The surface covered by this antibody Fv was a patch of loops and helices on an OmpR family DNA-binding response regulator from Alphaproteobacteria. It mixed acidic and nonpolar side chains, and included a loop bearing methionines, a proline and an arginine.

Target sequence: MKRILLVEDEILISLNSSMLLEDEGFAVDVAFNGEQGLDLALARSPDLIVTDYMMPRMDGLTFIMEARARGVTVPILLTTSMPEKGLSETYRGGHDAYLAKPYNAEQLLALVRRLLG

Starting antibody: VH: QVQLVQSGAEVKKPGASVKVSCKASGYTFTDYYMHWVRQAPGQGLEWMGYIRPSNGSTKYAQNFQDRVTMTRDTSISTAYMELSRLRSDDTAVYYCARGPYDESDDPSLDYWGQGTTVTVSS VL: DIVMSQSPSSLSASVGDRVTITCKSSQSLLYLYSKKNALAWYQQKPGKSPKLLIYWASTRASGVPDRFSGSGSGTDFTLTISSLQPEDFATYYCQQEYIGVTFGQGTKLEIK

The two are predicted to dock like this:
């Protein structure tokens, strides 16, 4: 069973996305900010990470960079309402795919399946 | 000096709406989240939600999700909280408070507005 | 939601006393990698806005006297005032920021 880490601070989005992914046969761990995300990325060894950008304390771009610096190599899907070209200039990449908000179930699942191979 | 100055006291009837403003000074308004917290007379603190001023995105506490709207105007460094369909149990002091953005070492809610008393009476 | 329970609900103490207030969360507030606890303490005097005292469970906010200290980890946290002063008459709140924000119900400290 493939394990997905979902990092999303909006409770309704997090619940809807985790239920969708669980219905497709994935195990899902949920973090509500970048700090929790980093804890779970290192402790749970996910096969894929899906993260939002806009989160208090540690945002998604900082989370991605911190995770990569600590040896996390799994695919990372970045979700945000920000255009990919408009991401912070201090961000040096680390995500493997990008999904603009708003998105539907089909868009999320297609990218998740592609990244998991 | 960091300062949050809120709009004045309001008296409302049940069913009305109230919009409270919070003007920030002494820091870069878009570098921090703005939280709203209320306190009914003799009661504790109740978190209502926050807004990210840089892009206007919000997170609301579940109890307020269908009645609260948080907005901001970055040109005047001002955040707003509007509560609709007021009830008598919405009588409270409403505070804005600055919260950390993306620095894990930043303090929690370190600066608070003076509070805005909203009285809802029939 | 994470429930925050404070104890006691109120207490009376004399100037110079050592006072402790406890806060319990319904689940751990500890970030295992960073070893930080997502817990803060606030002081609120009558008619005034809350004032941040402690964040990350034990870090004193700027300008807060060193008689205030925070301790604890996981689910159990303590605010200590080592030598109570007359200006410490207030209500004290703990607050979690692990998942959203939740405040404890408050502890009212009265000075004899």
């Amino acid at each position: 069973m493939k394990r997905i880490l979902l990092v999303e601070d909006e409770i309704l989005i997090s619940l809807n996305s985790s239920m969708l992914l669980e219905d497709e046969g994935f195990a899902v761990d949920v973090a509500f900010n970048g700090e929790q995300g980093l804890d779970l990325a290192l402790a749970r060894s996910p096969d894929l990470i899906v993260t939002d950008y806009m989160m208090p304390r540690m945002d998604g771009l900082t989370f991605i960079m911190e995770a990569r610096a600590r040896g996390v190599t799994v695919p990372i899907l970045l979700t945000t309402s920000m255009p990919e070209k408009g991401l912070s200039e201090t961000y040096r990449g680390g995500h493997d795919a990008y999904l603009a908000k708003p998105y539907n179930a089909e868009q999320l699942l297609a990218l998740v399946r592609r990244l998991l191979g | 000096q960091v300062q949050l100055v809120q709009s004045g006291a309001e008296v409302k009837k049940p069913g009305a709406s109230v919009k409270v403003s919070c003007k920030a000074s002494g820091y870069t308004f878009t570098d921090y989240y703005m939280h709203w917290v209320r306190q009914a007379p003799g009661q504790g603190l109740e978190w209502m939600g926050y807004i990210r001023p840089s892009n206007g995105s919000t997170k609301y506490a579940q109890n307020f999700q269908d009645r609260v709207t948080m907005t901001r105007d970055t040109s005047i460094s001002t955040a707003y909280m509007e509560l609709s369909r007021l009830r008598s149990d919405d009588t409270a002091v409403y505070y804005c408070a600055r919260g950390p953005y993306d620095e894990s070492d930043d303090p929690s809610l370190d600066y608070w507005g003076q509070g805005t008393t909203v009285t809802v009476s029939s | 939601d994470i429930v925050m329970s404070q104890s006691p609900s109120s207490l009376s103490a004399s100037v110079g006393d050592r006072v402790t207030i406890t806060c319990k969360s319904s689940q751990s507030l500890l970030y295992l990698y960073s070893k930080k606890n997502a817990l803060a303490w606030y002081q609120q005097k009558p008619g005034k806005s809350p004032k941040l005292l402690i964040y990350w469970a034990s870090t004193r906010a700027s300008g807060v006297p060193d008689r205030f200290s925070g301790s604890g980890s996981g689910t159990d946290f303590t605010l200590t005032i080592s030598s109570l002063q007359p200006e410490d008459f207030a209500t004290y709140y703990c607050q979690q920021e692990y998942i959203g924000v939740t405040f404890g119900q408050g502890t009212k400290l009265e000075i004899k």

All structures and binding effects described here came from computer prediction, not from laboratory measurement. Antibody residues carry H: or L: for the heavy or light chain, target residues have no prefix, and numbering is sequential along each chain. Every round applied swaps to the running best, initially the starting antibody.

Round 1 swapped L:tyrosine 33 to methionine, L:tyrosine 98 to histidine and L:isoleucine 99 to glutamine. L:Tyr33 had touched Asp39, Leu42 and Arg70, L:Tyr98 had made backbone hydrogen bonds to Asn33 and Gln36, and L:Ile99 had rested on Phe32. Judged against the running best, the variant's predicted hold was looser, and it was dropped. No reliable bound structure emerged to explain why.

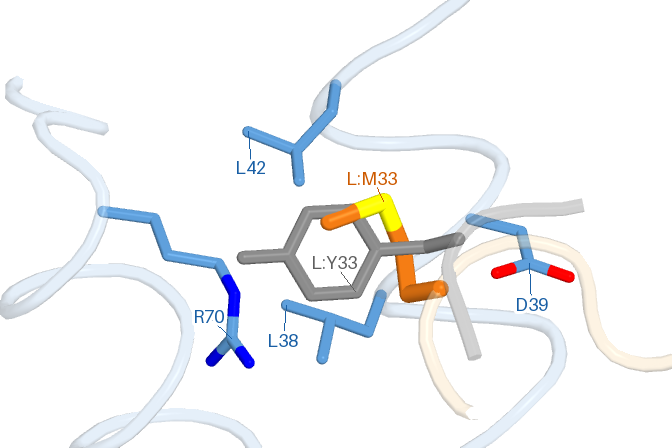
L:Tyrosine 33 to methionine near Asp39, Leu42 and Arg70, with the old side chain gray, the new one orange and target residues blue. Dashes in these pictures mark polar contacts in a single prediction; the text follows the consensus of the predictions, so the two can differ.

Round 2 combined L:tyrosine 33 to methionine with H:threonine 58 to alanine and H:tyrosine 101 to aspartate. H:Thr58 had grazed Glu10, and H:Tyr101 had bonded backbone to backbone with Arg57. The computed binding verdict was favorable, making this the running best. L:Met33 lost Arg70 but kept Leu42 and the backbone bond to Asp39, H:Asp101 retained the Arg57 bond, and H:Ala58 brushed Met54. Both H:Arg52 and H:Asp102 gained contacts with Asp59, which may have helped, though no swap could be credited alone.

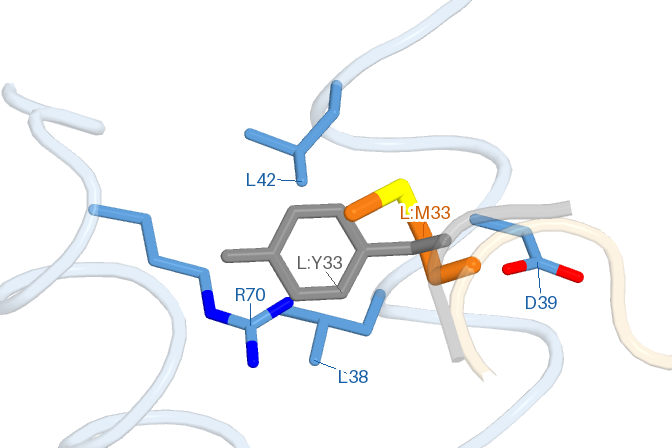
L:Tyrosine 33 to methionine beside Leu38, Asp39, Leu42 and Arg70.

Round 3 swapped H:glycine 99 to aspartate, H:proline 107 to asparagine and L:isoleucine 99 to glutamine. The glycine had lacked any steady contact, the proline had skimmed Arg57, and the isoleucine had met Phe32. Compared with the running best, the binder showed a large loss of predicted affinity. It could not be placed confidently on the target, leaving the cause open.

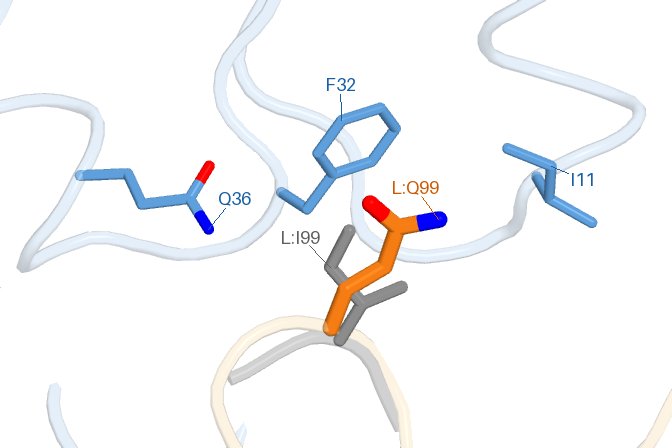
L:Isoleucine 99 to glutamine near Ile11, Phe32 and Gln36.

Round 4 changed H:serine 57, which lay against Met54, to asparagine. The variant was modelled to bind about as tightly as the running best and was not kept. Asparagine also lay against Met54, suggesting that either small polar residue served. A hydrogen bond from H:Ser104 to Glu35 vanished at no evident cost.

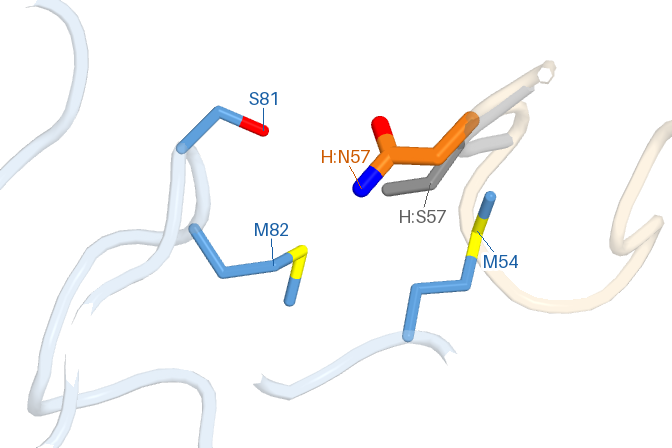
H:Serine 57 to asparagine near Met54, Ser81 and Met82.

Round 5 tested H:proline 107 to asparagine alone, at the fringe of Arg57. Carrying it, the binder was predicted to bind far worse than the running best, and it had no dependable pose. Because proline restricts the backbone, it may have been holding the third heavy-chain binding loop in shape around Arg57.

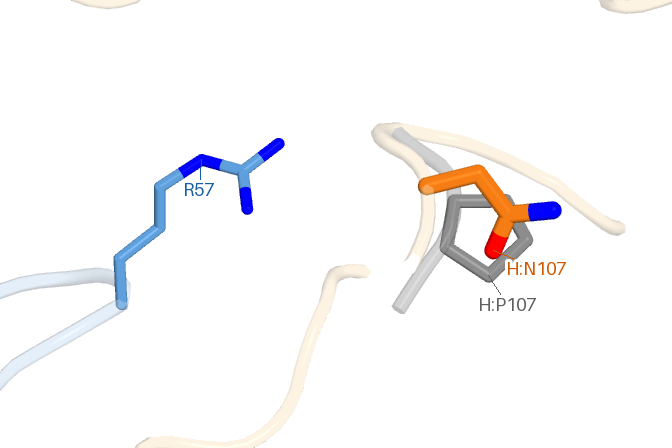
H:Proline 107 to asparagine beside Arg57.

Round 6 swapped H:lysine 59 and H:aspartate 102, each to asparagine. The lysine had formed salt bridges with Asp9 and Asp52 and touched Glu10 and Met54, but sat near the target's Lys101. The aspartate had hydrogen-bonded to Thr62 and the backbone of Asp59, close to the latter's negative charge. The variant's predicted hold was firmer, and it became the running best.

H:Asn59 bonded to the backbones of Asp9 and Ile11, H:Asn102 bonded to Asp59, and H:Arg52 switched from Asp59 to salt bridges with Asp9 and Glu10. Both swaps removed a like-charge pairing, which plausibly outweighed the bonds lost.

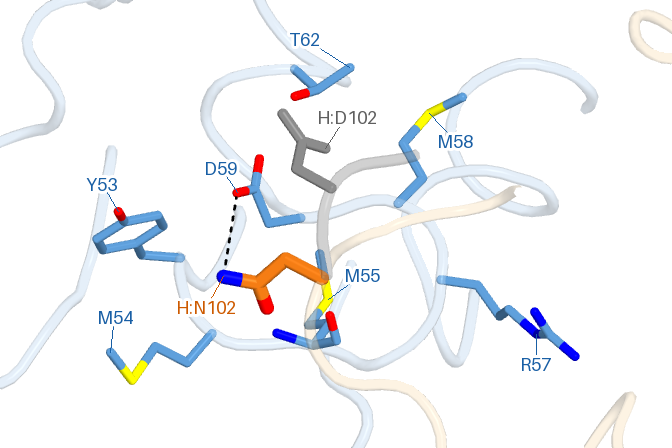
H:Aspartate 102 to asparagine near Met55, Arg57, Asp59 and Thr62.

Round 7 changed H:asparagine 102 and H:serine 104, each to glutamate. They had bonded to Asp59 and Arg57, respectively. The predicted binding verdict was strongly unfavorable. There was no trustworthy structure to inspect, but added negative charge near Asp59 and Glu35 was a reasonable suspect.

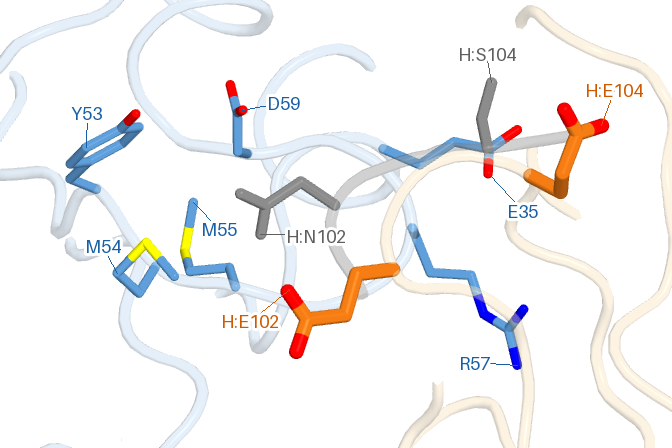
H:Asparagine 102 and H:serine 104, each to glutamate, near Glu35, Arg57 and Delta-free Asp59.

Round 8 swapped H:arginine 52 to histidine. Besides bridging to Asp9 and Glu10, the arginine had touched Met54 and bonded to its backbone. The binder showed a gain in predicted affinity and took over as the running best. Histidine kept only the packing against Met54, while H:Asn55 gained a hydrogen bond to Ser81. A compact ring perhaps fitted better than a long charged chain, since exposed salt bridges often barely repay the cost of displacing water.

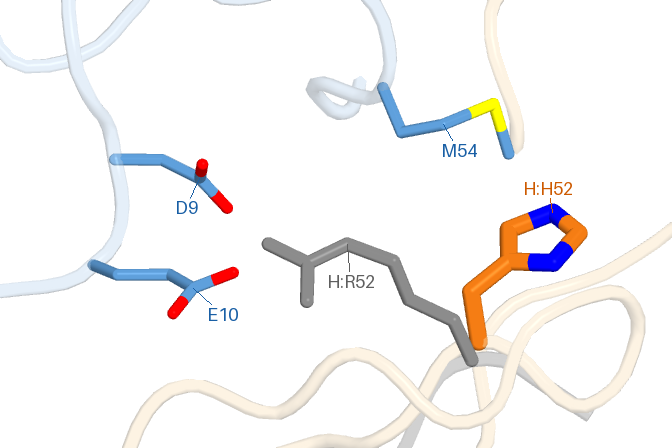
H:Arginine 52 to histidine near Asp9, Glu10 and Met54.

Round 9 swapped L:tyrosine 31 to leucine, L:leucine 32 to histidine and L:isoleucine 99 to leucine. The tyrosine had hydrogen-bonded to Asn33 and lain across Glu35 and Gln36, while the others had met Asp39 and Phe32, respectively. The variant was computed to bind far less tightly than the running best. Its placement was uncertain, though losing tyrosine's ring and hydroxyl may have contributed.

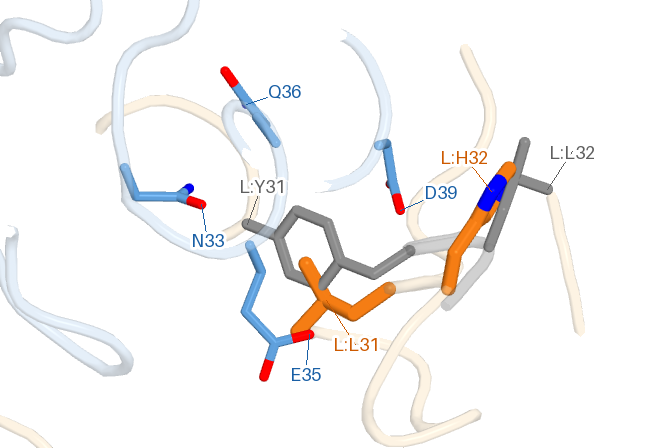
L:Tyrosine 31 to leucine and L:leucine 32 to histidine near Asn33, Glu35, Gln36 and Asp39.

Round 10 changed H:histidine 52 to lysine, H:proline 100 to alanine and H:asparagine 102 to aspartate. Their respective partners had been Met54, Arg57 and Asp59. Carrying these swaps, the binder was expected to bind far worse than the running best. Lysine restored salt bridges to Asp9 and Glu10, but alanine scarcely reached Arg57, H:Ser108 lost its bond to that residue, and aspartate faced Asp59. A weakened grip on Arg57 and renewed repulsion were likely contributors.

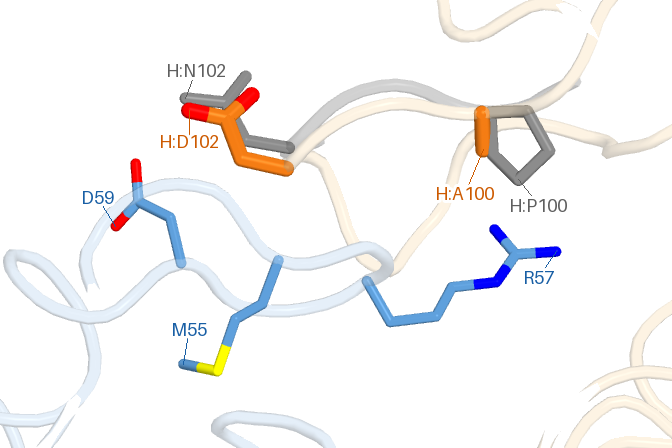
H:Asparagine 102 to aspartate and H:proline 100 to alanine near Met55, Arg57 and Asp59.

Round 11 swapped H:tyrosine 33 to methionine and H:serine 54 to tryptophan. The tyrosine had bonded to the backbones of Met54 and Met55 and pressed against Met55 and Pro56, while the serine had grazed Met54. Against the running best, the predicted hold was much looser. Methionine preserved the packing without the hydrogen bonds, and tryptophan reached Met54 and Met82. The extra nonpolar contact may have been a poor trade for tyrosine's hydroxyl.

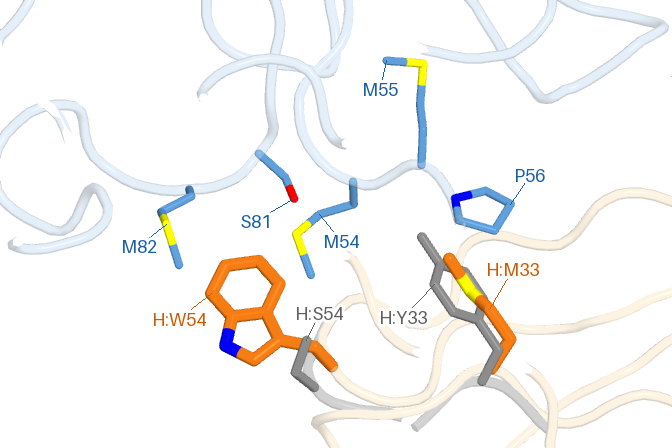
H:Tyrosine 33 to methionine and H:serine 54 to tryptophan near Met54, Met55, Pro56 and Met82.

Round 12 swapped H:asparagine 102 to aspartate, H:glutamate 103 to arginine and L:isoleucine 99 to phenylalanine. In that order, the originals had bonded to Asp59, brushed Arg57 and leaned on Phe32. The computed verdict on binding was unfavorable. Arginine and phenylalanine kept their predecessors' contacts, so suspicion fell on aspartate, which exchanged a hydrogen bond to Asp59 for a like-charge encounter.

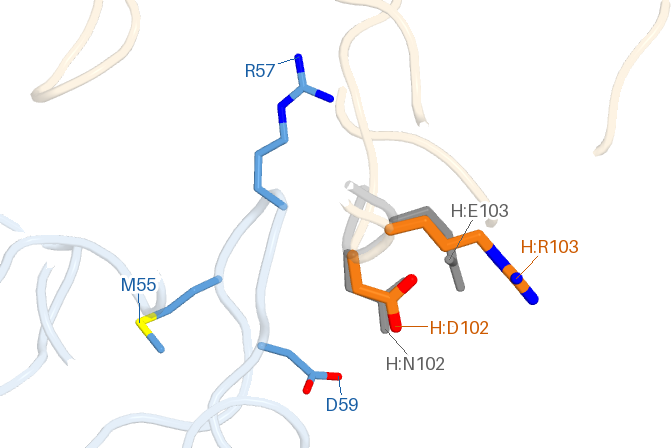
H:Asparagine 102 to aspartate and H:glutamate 103 to arginine near Arg57 and Asp59.

Round 13 changed H:aspartate 106, whose backbone bonded to Arg57, to tryptophan. Compared with the running best, the binder showed a large loss of predicted affinity. The backbone bond survived, so the contacts did not explain the result. Lost negative charge near Arg57 or added bulk might have mattered.

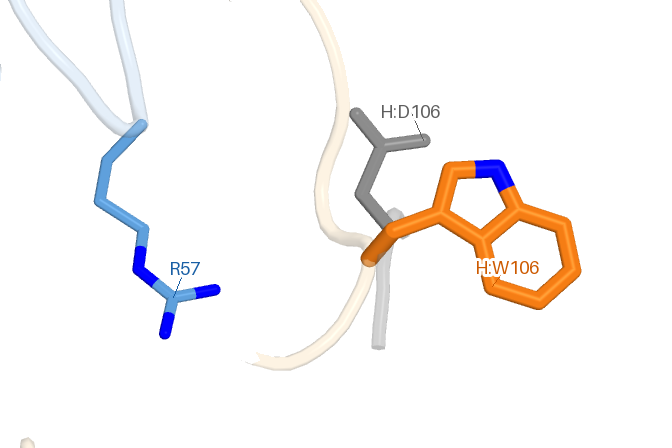
H:Aspartate 106 to tryptophan beside Arg57.

Round 14 swapped L:tyrosine 31 to glutamine and L:leucine 32 to arginine. The pair had covered Asn33, Glu35, Gln36 and Asp39. The variant was predicted to bind far less tightly than the running best, and no convincing complex formed in the model. The shared outcome with round 9 suggested that this pair mattered, without separating their roles.

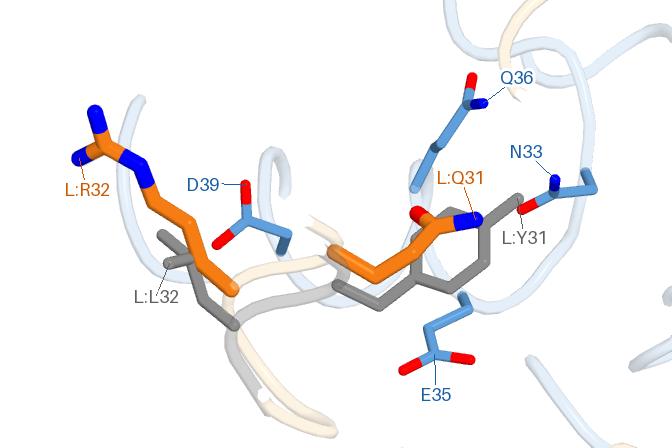
L:Tyrosine 31 to glutamine and L:leucine 32 to arginine near Asn33, Glu35, Gln36 and Asp39.

Round 15 changed H:histidine 52 to asparagine, H:serine 104 to phenylalanine and L:tyrosine 98 to phenylalanine. The histidine had touched Met54, the serine Arg57, and the tyrosine Asn33 and Gln36. With these swaps, the binder was modelled to bind far worse than the running best. Its pose was unresolved, so crowding of Arg57 by H:Phe104 was only a guess.

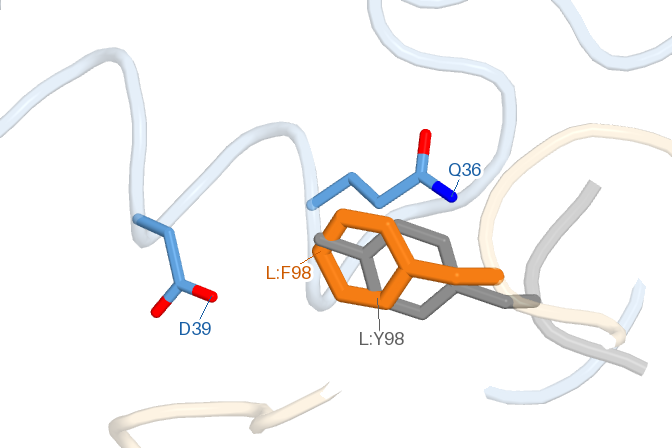
L:Tyrosine 98 to phenylalanine near Gln36 and Asp39.

Round 16 swapped H:aspartate 101 to tryptophan, H:glutamate 103 to phenylalanine and L:leucine 32 to asparagine. The aspartate's backbone had bonded to Arg57, the glutamate had grazed it, and the leucine had rested on Asp39. Judged against the running best, the predicted hold was far looser. Both aromatics made backbone bonds with Arg57 and tryptophan reached Met54, while asparagine kept the backbone bond to Asp39 but lost the packing. That loss, or removing acids near Arg57, may have been responsible.

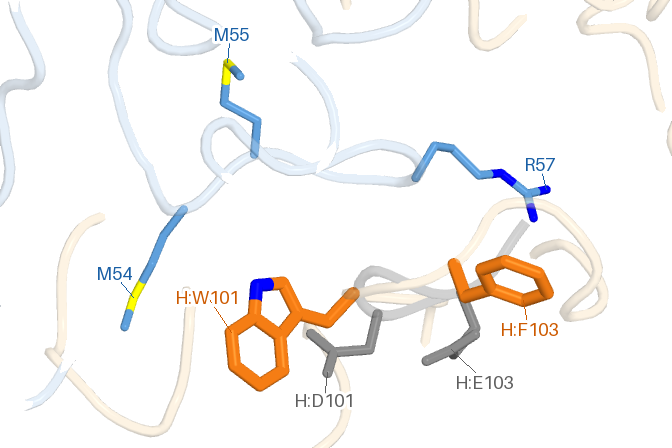
H:Aspartate 101 to tryptophan and H:glutamate 103 to phenylalanine near Met54, Met55 and Arg57.

Round 17 changed L:methionine 33, which nestled against Leu38, Asp39 and Leu42, to histidine. The predicted binding verdict was neutral, and methionine stayed. Histidine hydrogen-bonded to Glu35 and Asp39 but left Leu42, and L:Ser34 lost its bond to Glu35. The gains and losses apparently cancelled.

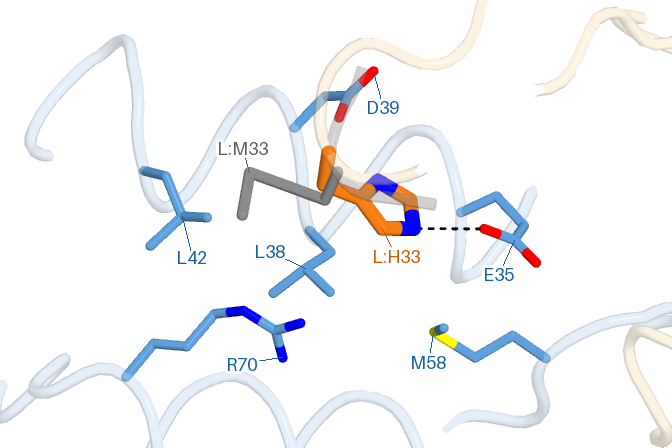
L:Methionine 33 to histidine near Glu35, Leu38, Asp39 and Leu42.

The overall best was the round 8 design, predicted to bind far better than the start and modelled with a confident interface. It carried H:Ala58, H:Asp101 and L:Met33 from round 2, H:Asn59 and H:Asn102 from round 6, and H:His52.

Final sequence: VH: QVQLVQSGAEVKKPGASVKVSCKASGYTFTDYYMHWVRQAPGQGLEWMGYIHPSNGSANYAQNFQDRVTMTRDTSISTAYMELSRLRSDDTAVYYCARGPDNESDDPSLDYWGQGTTVTVSS VL: DIVMSQSPSSLSASVGDRVTITCKSSQSLLYLMSKKNALAWYQQKPGKSPKLLIYWASTRASGVPDRFSGSGSGTDFTLTISSLQPEDFATYYCQQEYIGVTFGQGTKLEIK

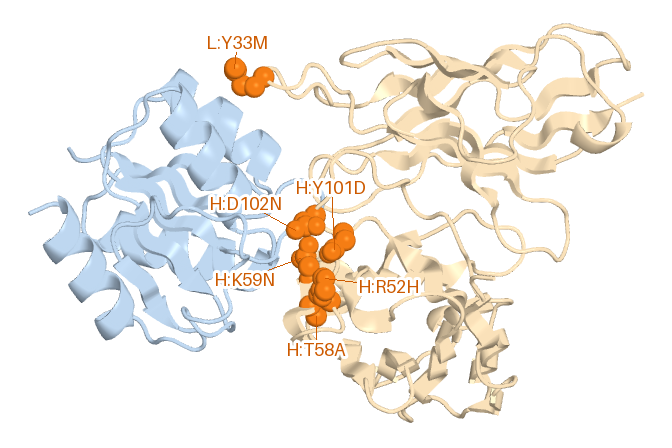
The whole final complex, with the target pale blue, the binder pale orange and side chains that differ from the start as orange spheres.

The predictions favored a binder that surrounded Arg57, using packing from H:Pro100 and L:Trp56, a salt bridge from L:Glu97, a hydrogen bond from H:Ser108 and backbone bonds from H:Asp101, H:Ser104 and H:Asp106. Nearby, they favored tyrosine at H:33 to bond with the methionine loop's backbone, histidine over arginine at H:52, and neutral amides at H:59 and H:102. On the light chain, the best design kept aromatic L:Tyr31 and L:Tyr98 against Gln36, with nonpolar L:Leu32 on Asp39 and L:Ile99 on Phe32, while L:33 accepted methionine or histidine.

The clearest swaps to avoid, each tested alone, were H:proline 107 to asparagine and H:aspartate 106 to tryptophan. Combined swaps also argued against an acid at H:102 facing Asp59, new bulky aromatics around Arg57, and replacing L:Tyr31 and L:Leu32 together. Overall, predicted binding seemed to reward well-placed hydrogen bonds and preserved loop shape more than extra salt bridges or bulk.